# Designing a Minibinder for a Charged, Greasy and Glycine-Lined Face

The target is a putative Se/S carrier protein-like domain-containing protein from Bacteria, and the site on it poses a mixed chemical problem. Strand residues K105, R114 and K119 carry positive charge. Close by, F107, Y110, M112, V130 and L148 offer greasy surface, while T121, N131 and S133 want polar partners. Along one edge runs a glycine-rich loop, G134 to G136, which has almost no side chains to grip, and beyond it a helix presents V140, P141 and A144. A binder has to satisfy all of these at once.

The binder is a 90-residue helical minibinder. Nothing here was tested at the bench: the structures and the effects on binding are all computed by models.

Target sequence: MKWINKLFSSKKGKPSERLKSGLLLFENTSEVIKAEKVLQKEGYKVKVVGPPPEVRKGCDLAIEVPIIEITGILNLLKTQGIEPLDFIPLSENEILKPVDLFQVKDFGDYLMVRAANMKITVNKKNLVIVNISGGGCPDVPYLASILLGVSLKNSFSPKELAHTLCGYALHLAFEKAKELLCSE

Starting binder sequence: NRRYYRRVYRRARRRVRRMARRKKVSKRKYRKILRRHFVYFVKFDMPEPVFLEHVEDDLDDYANNGDFDGDFDDDFDDDDVDDLLDELLQ

Structure prediction before any mutation:
């Protein structure tokens, strides 16, 4: 990959900057989903984020990874036939920030979490999922039939149903809701 | 309470119709959105503000993202709220 040579040759930043992480960019969403799965299986700590508009290539998802692990990550992805389009280093005091994929609306007794166009709403008192929606997603009736009326703690992970962009987005919203309502 | 739910539905439909007209969302699409969320609203006995937020937020998604809905439940474009409540409130 030609951009790998750039990475090693342009490592020096300004005195006050520190490079901790960077964004792996991919041509399409299916590659992001596969890459995240592969990397997590091998124990890498990675995060799916939205790329800043200034560096957007291909699709609306990117993977934030630690820079010190980039060589190992690239080697692993190559064995799986996955080639990222580019890698964009981020500094601690960076102007470039990943876009937050989530919007959270708190209605007191109910919490709604959105990721992209997919939304999940949970009753905070009993953790029951009471709404699944996503304008334009053909999978909503199926996903709703599985998750509505089930406890956030006891429901199937939507990740196992994440063969589509909608299912994956709902998985992200589901896990964010669990983080906000079920952590500790 | 059938009377309460019918009143909420009528109020929501009026509001959604105005919003859909402004955003150029078709009658078929906003009725589908309204009916889908009304079912959840009744089934889970949610507060009206939560119900309205779901409807309006989903309507915005349709308006901004176009019609990608492959819902095969043959959209319930009919405005027959009484039949719906009969089914939900048995």
């Amino acid at each position: 990959m030609k951009w790998i040579n750039k990475l090693f040759s342009s490592k020096k930043g300004k005195p006050s900057e520190r490079l901790k992480s960077g964004l792996l960019l991919f041509e399409n969403t299916s590659e992001v989903i596969k890459a995240e799965k592969v990397l997590q299986k091998e124990g890498y700590k990675v995060k799916v984020v939205g790329p800043p508009p200034e560096v957007r290539k291909g699709c609306d998802l990117a993977i934030e990874v630690p820079i010190i692990e980039i060589t190992g990550i690239l080697n692993l992805l190559k064995t799986q036939g996955i080639e990222p389009l580019d890698f964009i280093p981020l500094s601690e005091n960076e102007i470039l920030k990943p876009v937050d994929l989530f919007q959270v609306k708190d209605f007191g007794d109910y919490l709604m979490v959105r990721a992209a166009n997919m939304k999940i709403t949970v009753n905070k008192k009993n953790l029951v999922i009471v709404n699944i929606s996503g304008g334009g997603c053909p999978d909503v009736p199926y996903l709703a039939s599985i998750l509505l009326g089930v406890s956030l703690k006891n429901s199937f992970s939507p990740k196992e149903l994440a063969h589509t962009l909608c299912g994956y987005a709902l998985h992200l919203a589901f896990e964010k809701a669990k983080e906000l309502l079920c952590s500790e | 309470n059938r009377r309460y739910y019918r009143r909420v539905y009528r109020r929501a439909r009026r509001r959604v119709r105005r919003m859909a007209r402004r955003k150029k969302v078709s009658k078929r699409k906003y009725r589908k959105i309204l009916r889908r969320h009304f079912v959840y609203f009744v089934k889970f006995d949610m507060p009206e503000p939560v119900f309205l937020e779901h409807v309006e937020d989903d309507l915005d998604d349709y308006a901004n993202n176009g019609d990608f809905d492959g819902d095969f439940d043959d959209d319930f474009d009919d405005d027959d709220v009484d039949d719906l409540l009969d089914e939900l409130l048995q």

The starting binder is the first template. Each trial mutates the current template, and a variant replaces it only if it is predicted to bind better.

## Trial 1: K23L and D57E

K23, on binder helix 1, has no lasting contact with the target. D57, on helix 3, forms salt bridges with the target's K105, R114 and K119.

So here's the deal with the K23L and D57E variant: it is predicted to bind the target about the same, and the template stays. E57 keeps its salt bridges to K105 and R114 but only packs against K119. L23 still touches nothing. Keeping the negative charge probably explains why so little changes.

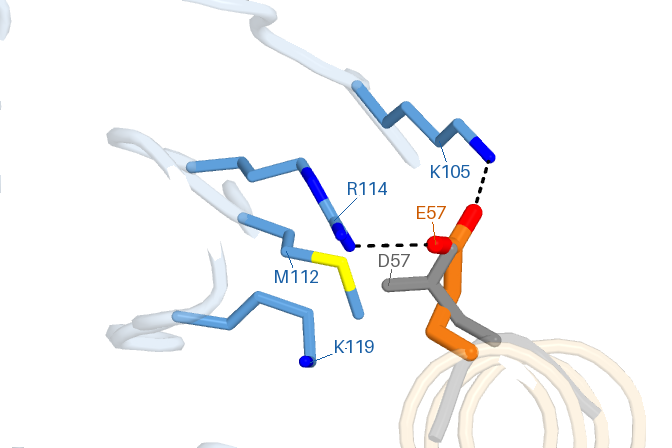
D57E, with the old side chain gray, the new one orange and the target's K105, M112, R114 and K119 blue. Each close-up shows one of several predicted models, with close polar atoms joined by dashes; some don't hold up in repeat predictions, and the text doesn't count them.

## Trial 2: M46E and L59A

M46 sits in the loop before helix 3 and packs on the target's Y110 and V130. L59, on helix 3, has no lasting contact with the target.

As a result of M46E and L59A, much of the predicted affinity toward the target is lost, and the template stays. The model gives no reliable pose, so new contacts can't be read. A charged glutamate probably suits the greasy Y110 and V130 poorly, though L59A may share the blame.

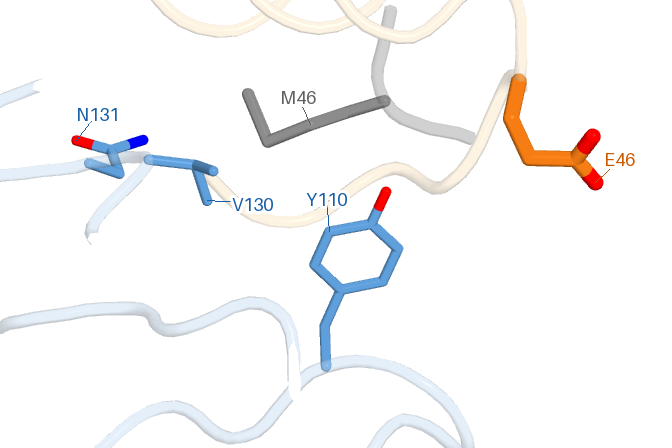
M46E laid onto the earlier design's pose, near the target's Y110, V130 and N131.

## Trial 3: H54F, F68H, D69E and D71S

H54, on helix 3, hydrogen-bonds to the target's T121 and N131. In the loop after that helix, F68 packs on G136, while D69 and D71 touch nothing lasting.

The log entry for H54F, F68H, D69E and D71S reads: binder likely looser than the template, which stays. The pose shifts. F54 packs on F107, T121 and N131, but phenylalanine's side chain cannot replace the histidine's hydrogen bonds, a plausible part of the loss. H68 and E69 make only faint contact with the loop, and the salt bridge from E53 to K105 disappears.

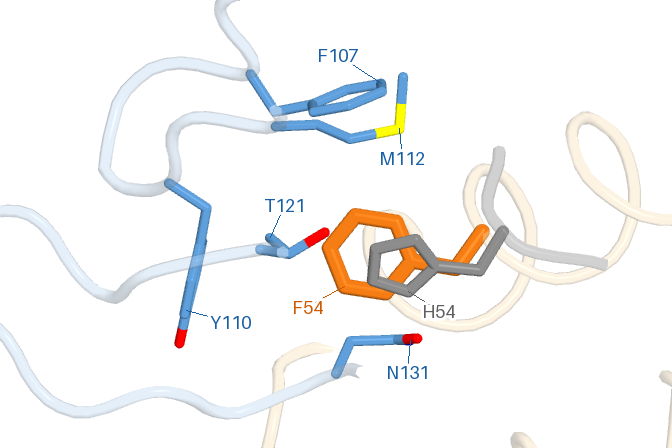
H54F beside the target's F107, Y110, M112, T121 and N131.

## Trial 4: Y40Q and D57S

Y40, on helix 2, packs on the target's N131 and L148. D57 is still the aspartate that bridges to K105, R114 and K119.

Y40Q and D57S, and their consequence for complex formation with the target: a predicted gain. Both mutations carry forward into a new template. Q40 packs on the same two residues, and S57 still packs on K119 without a salt bridge. The binder's E53 and D61 still pair with the target's basic residues, which may be why the charge at 57 can be spared. The trial cannot say which mutation helps.

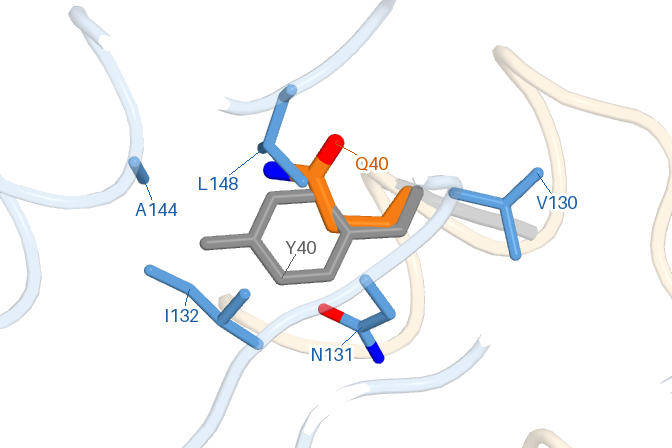
Y40Q beside the target's V130, N131, I132, A144 and L148.

## Trial 5: V50A, H54Q, D61T and D67E

In the new template, V50 packs on the target's F107 and T121, and H54 hydrogen-bonds to T121 and S133. D61 forms salt bridges with R114 and K119, and D67, in the loop, touches nothing lasting.

Carrying V50A, H54Q, D61T and D67E, the binder is, in relation to the template, predicted to be badly impaired in binding. The template stays. A50 keeps F107 but loses T121, Q54 hydrogen-bonds to T121 and N131, and T61 only grazes its old partners. Losing D61's charge beside two basic residues is one likely cost among several candidates.

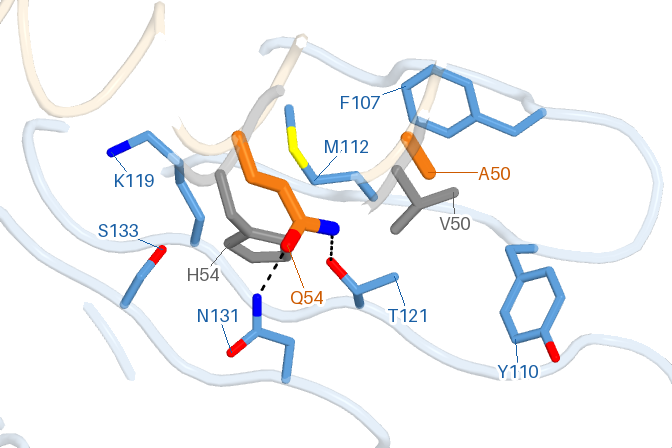
H54Q and V50A beside the target's F107, Y110, M112, K119, T121, N131 and S133.

## Trial 6: V50E, E53D, D67R and F68A

V50 packs on the target's F107 and T121. E53 packs on F107 and M112 and forms a salt bridge with K105. F68 packs on P138, and D67 is free of lasting contact.

Flag on V50E, E53D, D67R and F68A: possible large affinity loss, by prediction, so the template stays. No trustworthy pose comes back. A charge at 50, facing F107, is a plausible culprit, but four mutations arrive together.

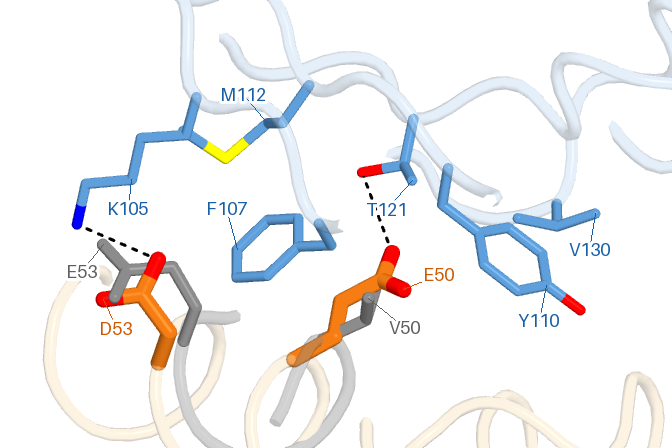
E53D and V50E beside the target's K105, F107, Y110, M112, T121 and V130.

## Trial 7: Q40R and F68Y

Q40 packs on the target's N131 and L148, and F68 packs on P138.

So here's the deal with Q40R and F68Y: the variant is predicted to bind about as well as the template, which stays. R40 hydrogen-bonds to N131 and to the backbone of I132, and Y68 moves to G136 and C137. Meanwhile D58 loses its salt bridge with K119, which may offset the new contacts.

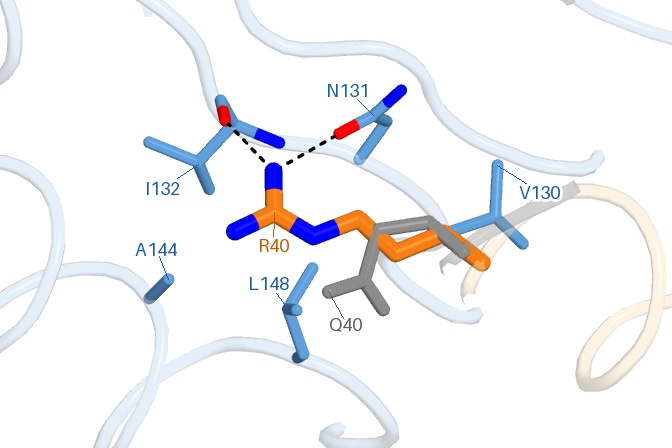
Q40R beside the target's V130, N131, I132, A144 and L148.

## Trial 8: Q40L, P49M, D61H and F72L

Q40 packs on the target's N131 and L148, P49 on F107, and F72 on P138 and P141. D61 holds its salt bridges with R114 and K119.

As a result of Q40L, P49M, D61H and F72L, predicted affinity is neither gained nor lost, and the template stays. L40 and M49 keep the old contacts, while L72 only brushes P141. H61 gives up the salt bridges but hydrogen-bonds to the backbone of G135, perhaps a partial compensation.

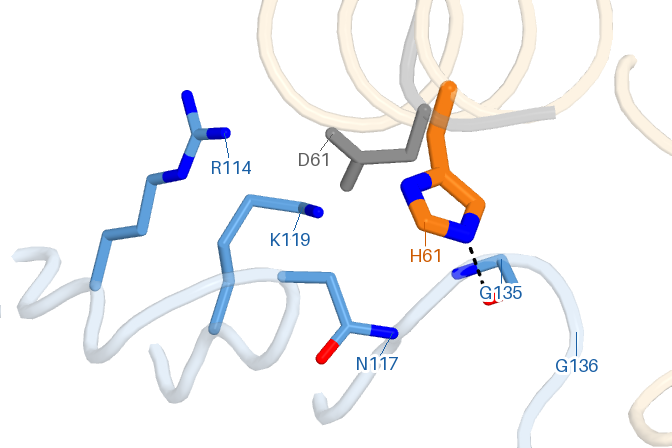
D61H beside the target's R114, N117, K119, G135 and G136.

## Trial 9: H37N, F44Y, N65T and D67S

H37, on helix 2, hydrogen-bonds to the target's N131 and packs on S133. F44 packs on V130, L148 and G149. N65 and D67 make no lasting contact.

The log entry for H37N, F44Y, N65T and D67S reads: binder likely tighter than the template. All four carry forward into a new template. N37 keeps the hydrogen bond to N131, Y44 keeps all of F44's packing, T65 hydrogen-bonds to N117, and S67 lightly touches G136 and P138. The aromatic ring at 44 survives the change, but the gain can't be assigned to any one mutation.

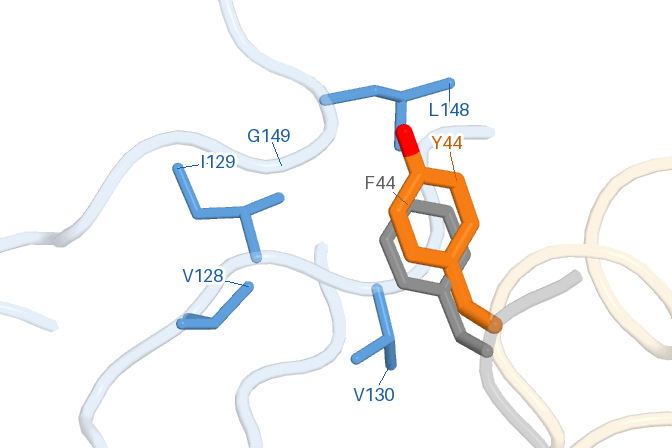
F44Y beside the target's V128, I129, V130, L148 and G149.

## Trial 10: R36Y and E53P

R36, on helix 2, packs on the target's P141. E53 packs on K105, F107 and M112 and forms a salt bridge with K105.

R36Y and E53P, and their consequence for complex formation with the target: no difference predicted, so the template stays. Y36 packs on I132, S133 and V140 and hydrogen-bonds to the backbone of I132. P53 keeps only F107. The tyrosine's broader packing may pay for the lost salt bridge.

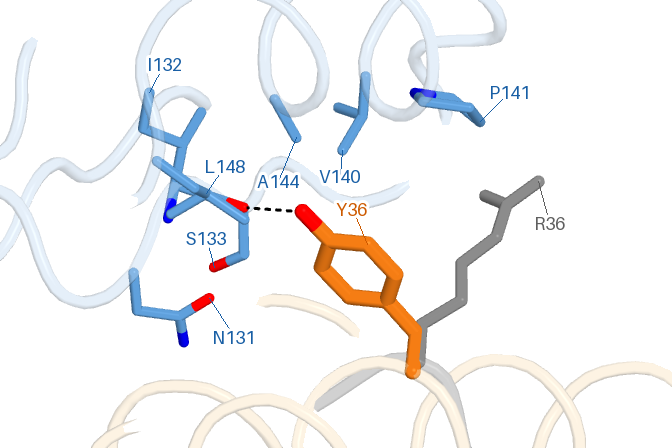
R36Y beside the target's N131, I132, S133, V140, P141, A144 and L148.

## Trial 11: Q40R, P47N, S67D and F72V

Q40 packs on the target's N131 and L148, P47 packs on Y110, and S67 lightly touches G136 and P138. F72 has no lasting contact in this template.

Carrying Q40R, P47N, S67D and F72V, the binder is predicted to be unchanged in binding relative to the template, which stays. R40 again hydrogen-bonds to N131 and the backbone of I132, N47 still packs on Y110, and D67 packs on G135 and G136. The pose shifts, however, and N37 loses its hydrogen bond to N131, so gains and losses may cancel.

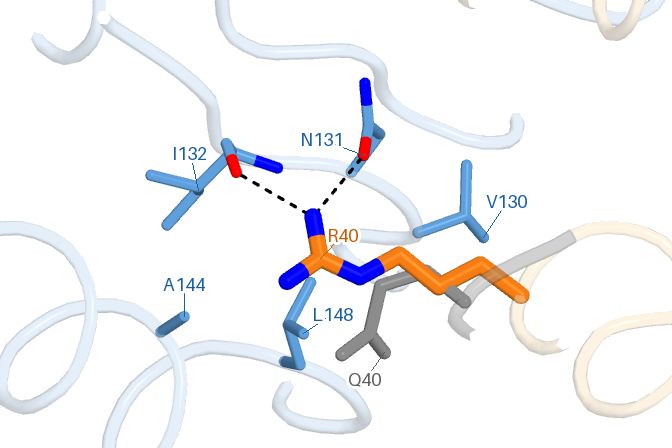
Q40R beside the target's V130, N131, I132, A144 and L148.

## Trial 12: S67V

S67 lies in the loop after helix 3 and lightly touches the target's G136 and P138. This mutation comes alone.

Flag on S67V: a possible no-op for affinity, by prediction, and the template stays. V67 only grazes G136. With so little contact before or after, a small effect is unsurprising.

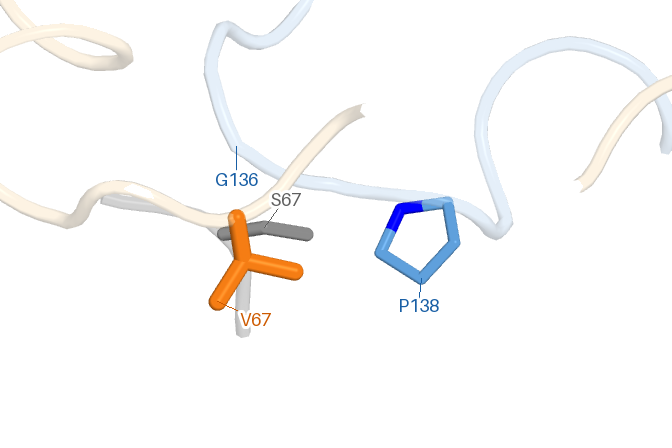
S67V beside the target's G136 and P138.

## Trial 13: D69I

D69, in the same loop, has no lasting contact with the target. This mutation also comes alone.

So here's the deal with D69I: the variant is predicted to bind the target better, and it becomes the new template. I69 packs on G134, V140 and P141, and its backbone hydrogen-bonds with the backbone of G134. A greasy side chain likely suits V140 and P141 better than a charged one, and here the gain belongs to a single mutation.

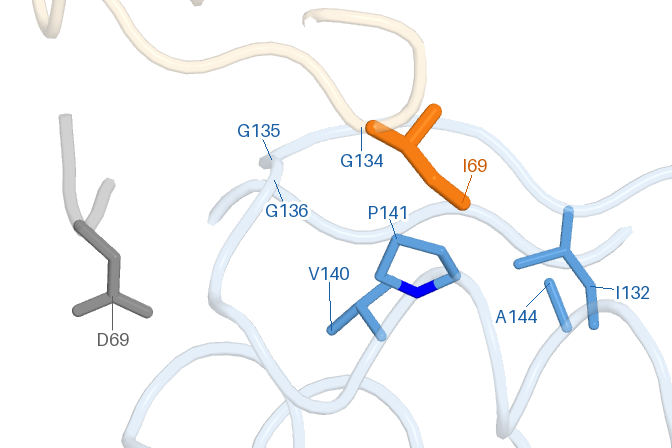
D69I, with the old binder laid onto the new pose, beside the target's I132, G134, G135, G136, V140, P141 and A144.

## Trial 14: Q40I, M46F, H54Y and I69Y

Q40 now hydrogen-bonds to the backbone of the target's V130 and packs on N131 and L148. M46 packs on Y110 and V130. H54 hydrogen-bonds to T121, N131 and S133, and I69 packs on G134, V140 and P141.

As a result of Q40I, M46F, H54Y and I69Y, much of the predicted affinity is lost, and the template stays. I40 and F46 keep their packing, and Y54 still hydrogen-bonds to T121 and N131. Y69 packs only on G136, so losing the contacts with V140 and P141 may contribute.

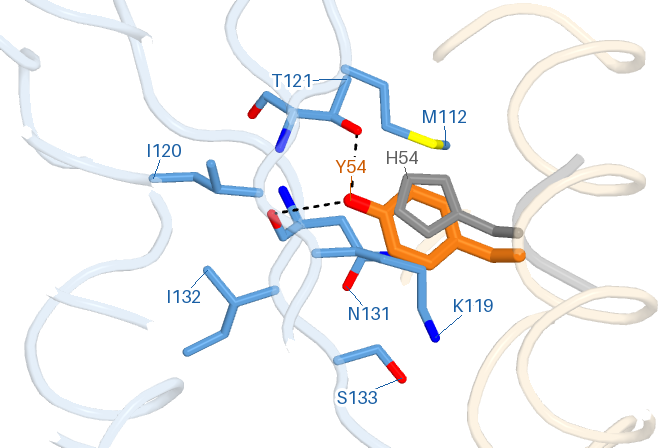
H54Y beside the target's M112, K119, I120, T121, N131, I132 and S133.

## Trial 15: Y44E and F68L

Y44 packs on the target's V130 and G149, and F68 lightly touches G134, G135 and G136.

The log entry for Y44E and F68L reads: binder likely much looser than the template, which stays. The pose shifts. E44 lies against V130 and L148, L68 touches nothing lasting, and I69 loses its backbone hydrogen bond with G134. A charge against greasy V130 and L148 is a likely part of the problem.

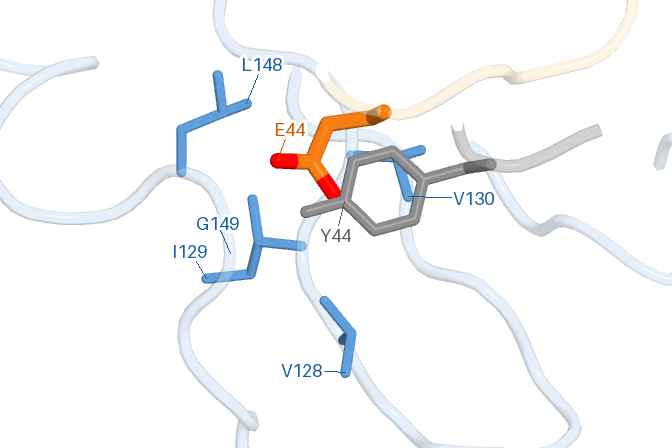
Y44E beside the target's V128, I129, V130, L148 and G149.

## Trial 16: Y44Q, H54F, D58L and I69D

Y44 packs on the target's V130 and G149, H54 hydrogen-bonds to T121, N131 and S133, and I69 packs on G134, V140 and P141. D58, on helix 3, forms a salt bridge with K119 and hydrogen-bonds to S133 and the backbone of G134.

Y44Q, H54F, D58L and I69D, and their consequence for complex formation with the target: a large predicted loss. The template stays. No dependable pose emerges. Leucine cannot replace D58's salt bridge, one plausible cause among four mutations.

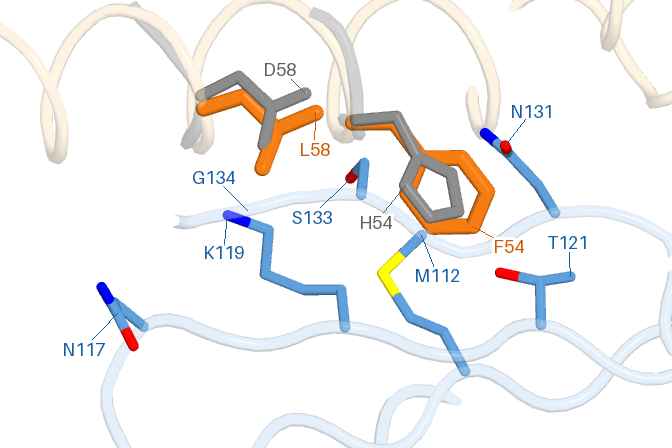
H54F and D58L laid onto the earlier design's pose, near the target's M112, N117, K119, T121, N131, S133 and G134.

## Trial 17: Q40L, D45Q, D79G and D80F

Q40 hydrogen-bonds to the backbone of the target's V130 and packs on N131 and L148. D45 grazes Y110, while D79 and D80, on helix 4, make no lasting contact.

Carrying Q40L, D45Q, D79G and D80F, the binder is predicted to be impaired in binding relative to the template, which stays. L40 keeps the packing but cannot make the hydrogen bond to V130, a possible contributor. Q45 still grazes Y110, and G79 and F80 touch nothing.

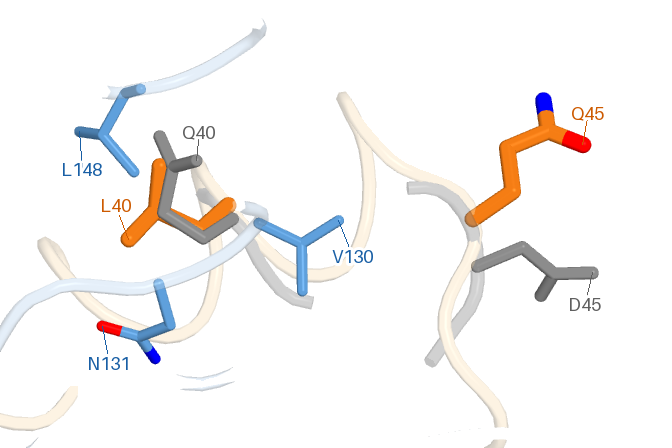
Q40L and D45Q beside the target's V130, N131 and L148.

## The final design

The best design is the template from trial 13. It carries Y40Q, D57S, H37N, F44Y, N65T, D67S and D69I, and is predicted to bind far better than the starting binder.

Final binder sequence: NRRYYRRVYRRARRRVRRMARRKKVSKRKYRKILRRNFVQFVKYDMPEPVFLEHVESDLDDYANTGSFIGDFDDDFDDDDVDDLLDELLQ

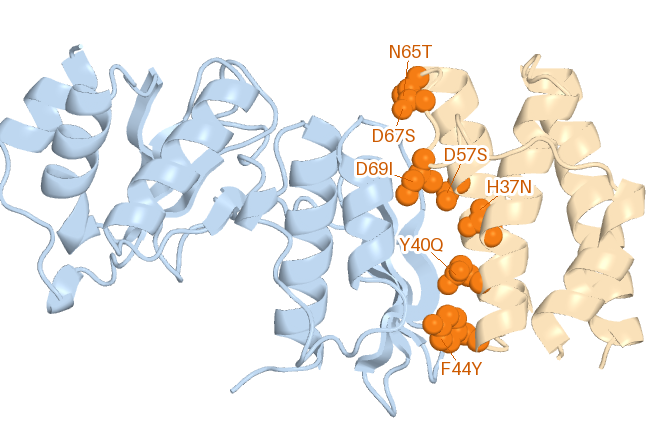
The whole final complex, target pale blue and binder pale orange, with side chains that differ from the start as orange spheres.

## What this target wants from a binder

The predictions favor a greasy residue at binder position 69, against the target's G134, V140 and P141. This is the clearest lesson, because D69I is tested alone. Tyrosine and aspartate there both appear in much weaker variants, though always with other mutations.

Position 44 favors an aromatic ring against V130 and G149; glutamate and glutamine appear only in large predicted losses, again in company. Positions 46 and 50 seem best left as methionine and valine, facing Y110, V130, F107 and T121. Position 54 favors histidine, which bonds to the polar T121, N131 and S133; every replacement tried comes with a predicted loss, never in isolation.

Acidic residues at 53, 58 and 61 answer K105, R114 and K119, but not every salt bridge is essential: serine is accepted at 57, and variants with proline at 53 or histidine at 61 hold level. Position 40 tolerates several side chains, with glutamine the one carried forward, and position 67 matters little between serine and valine.

What the predictions advise against is charge facing the greasy patches, and trading H54 away for packing alone.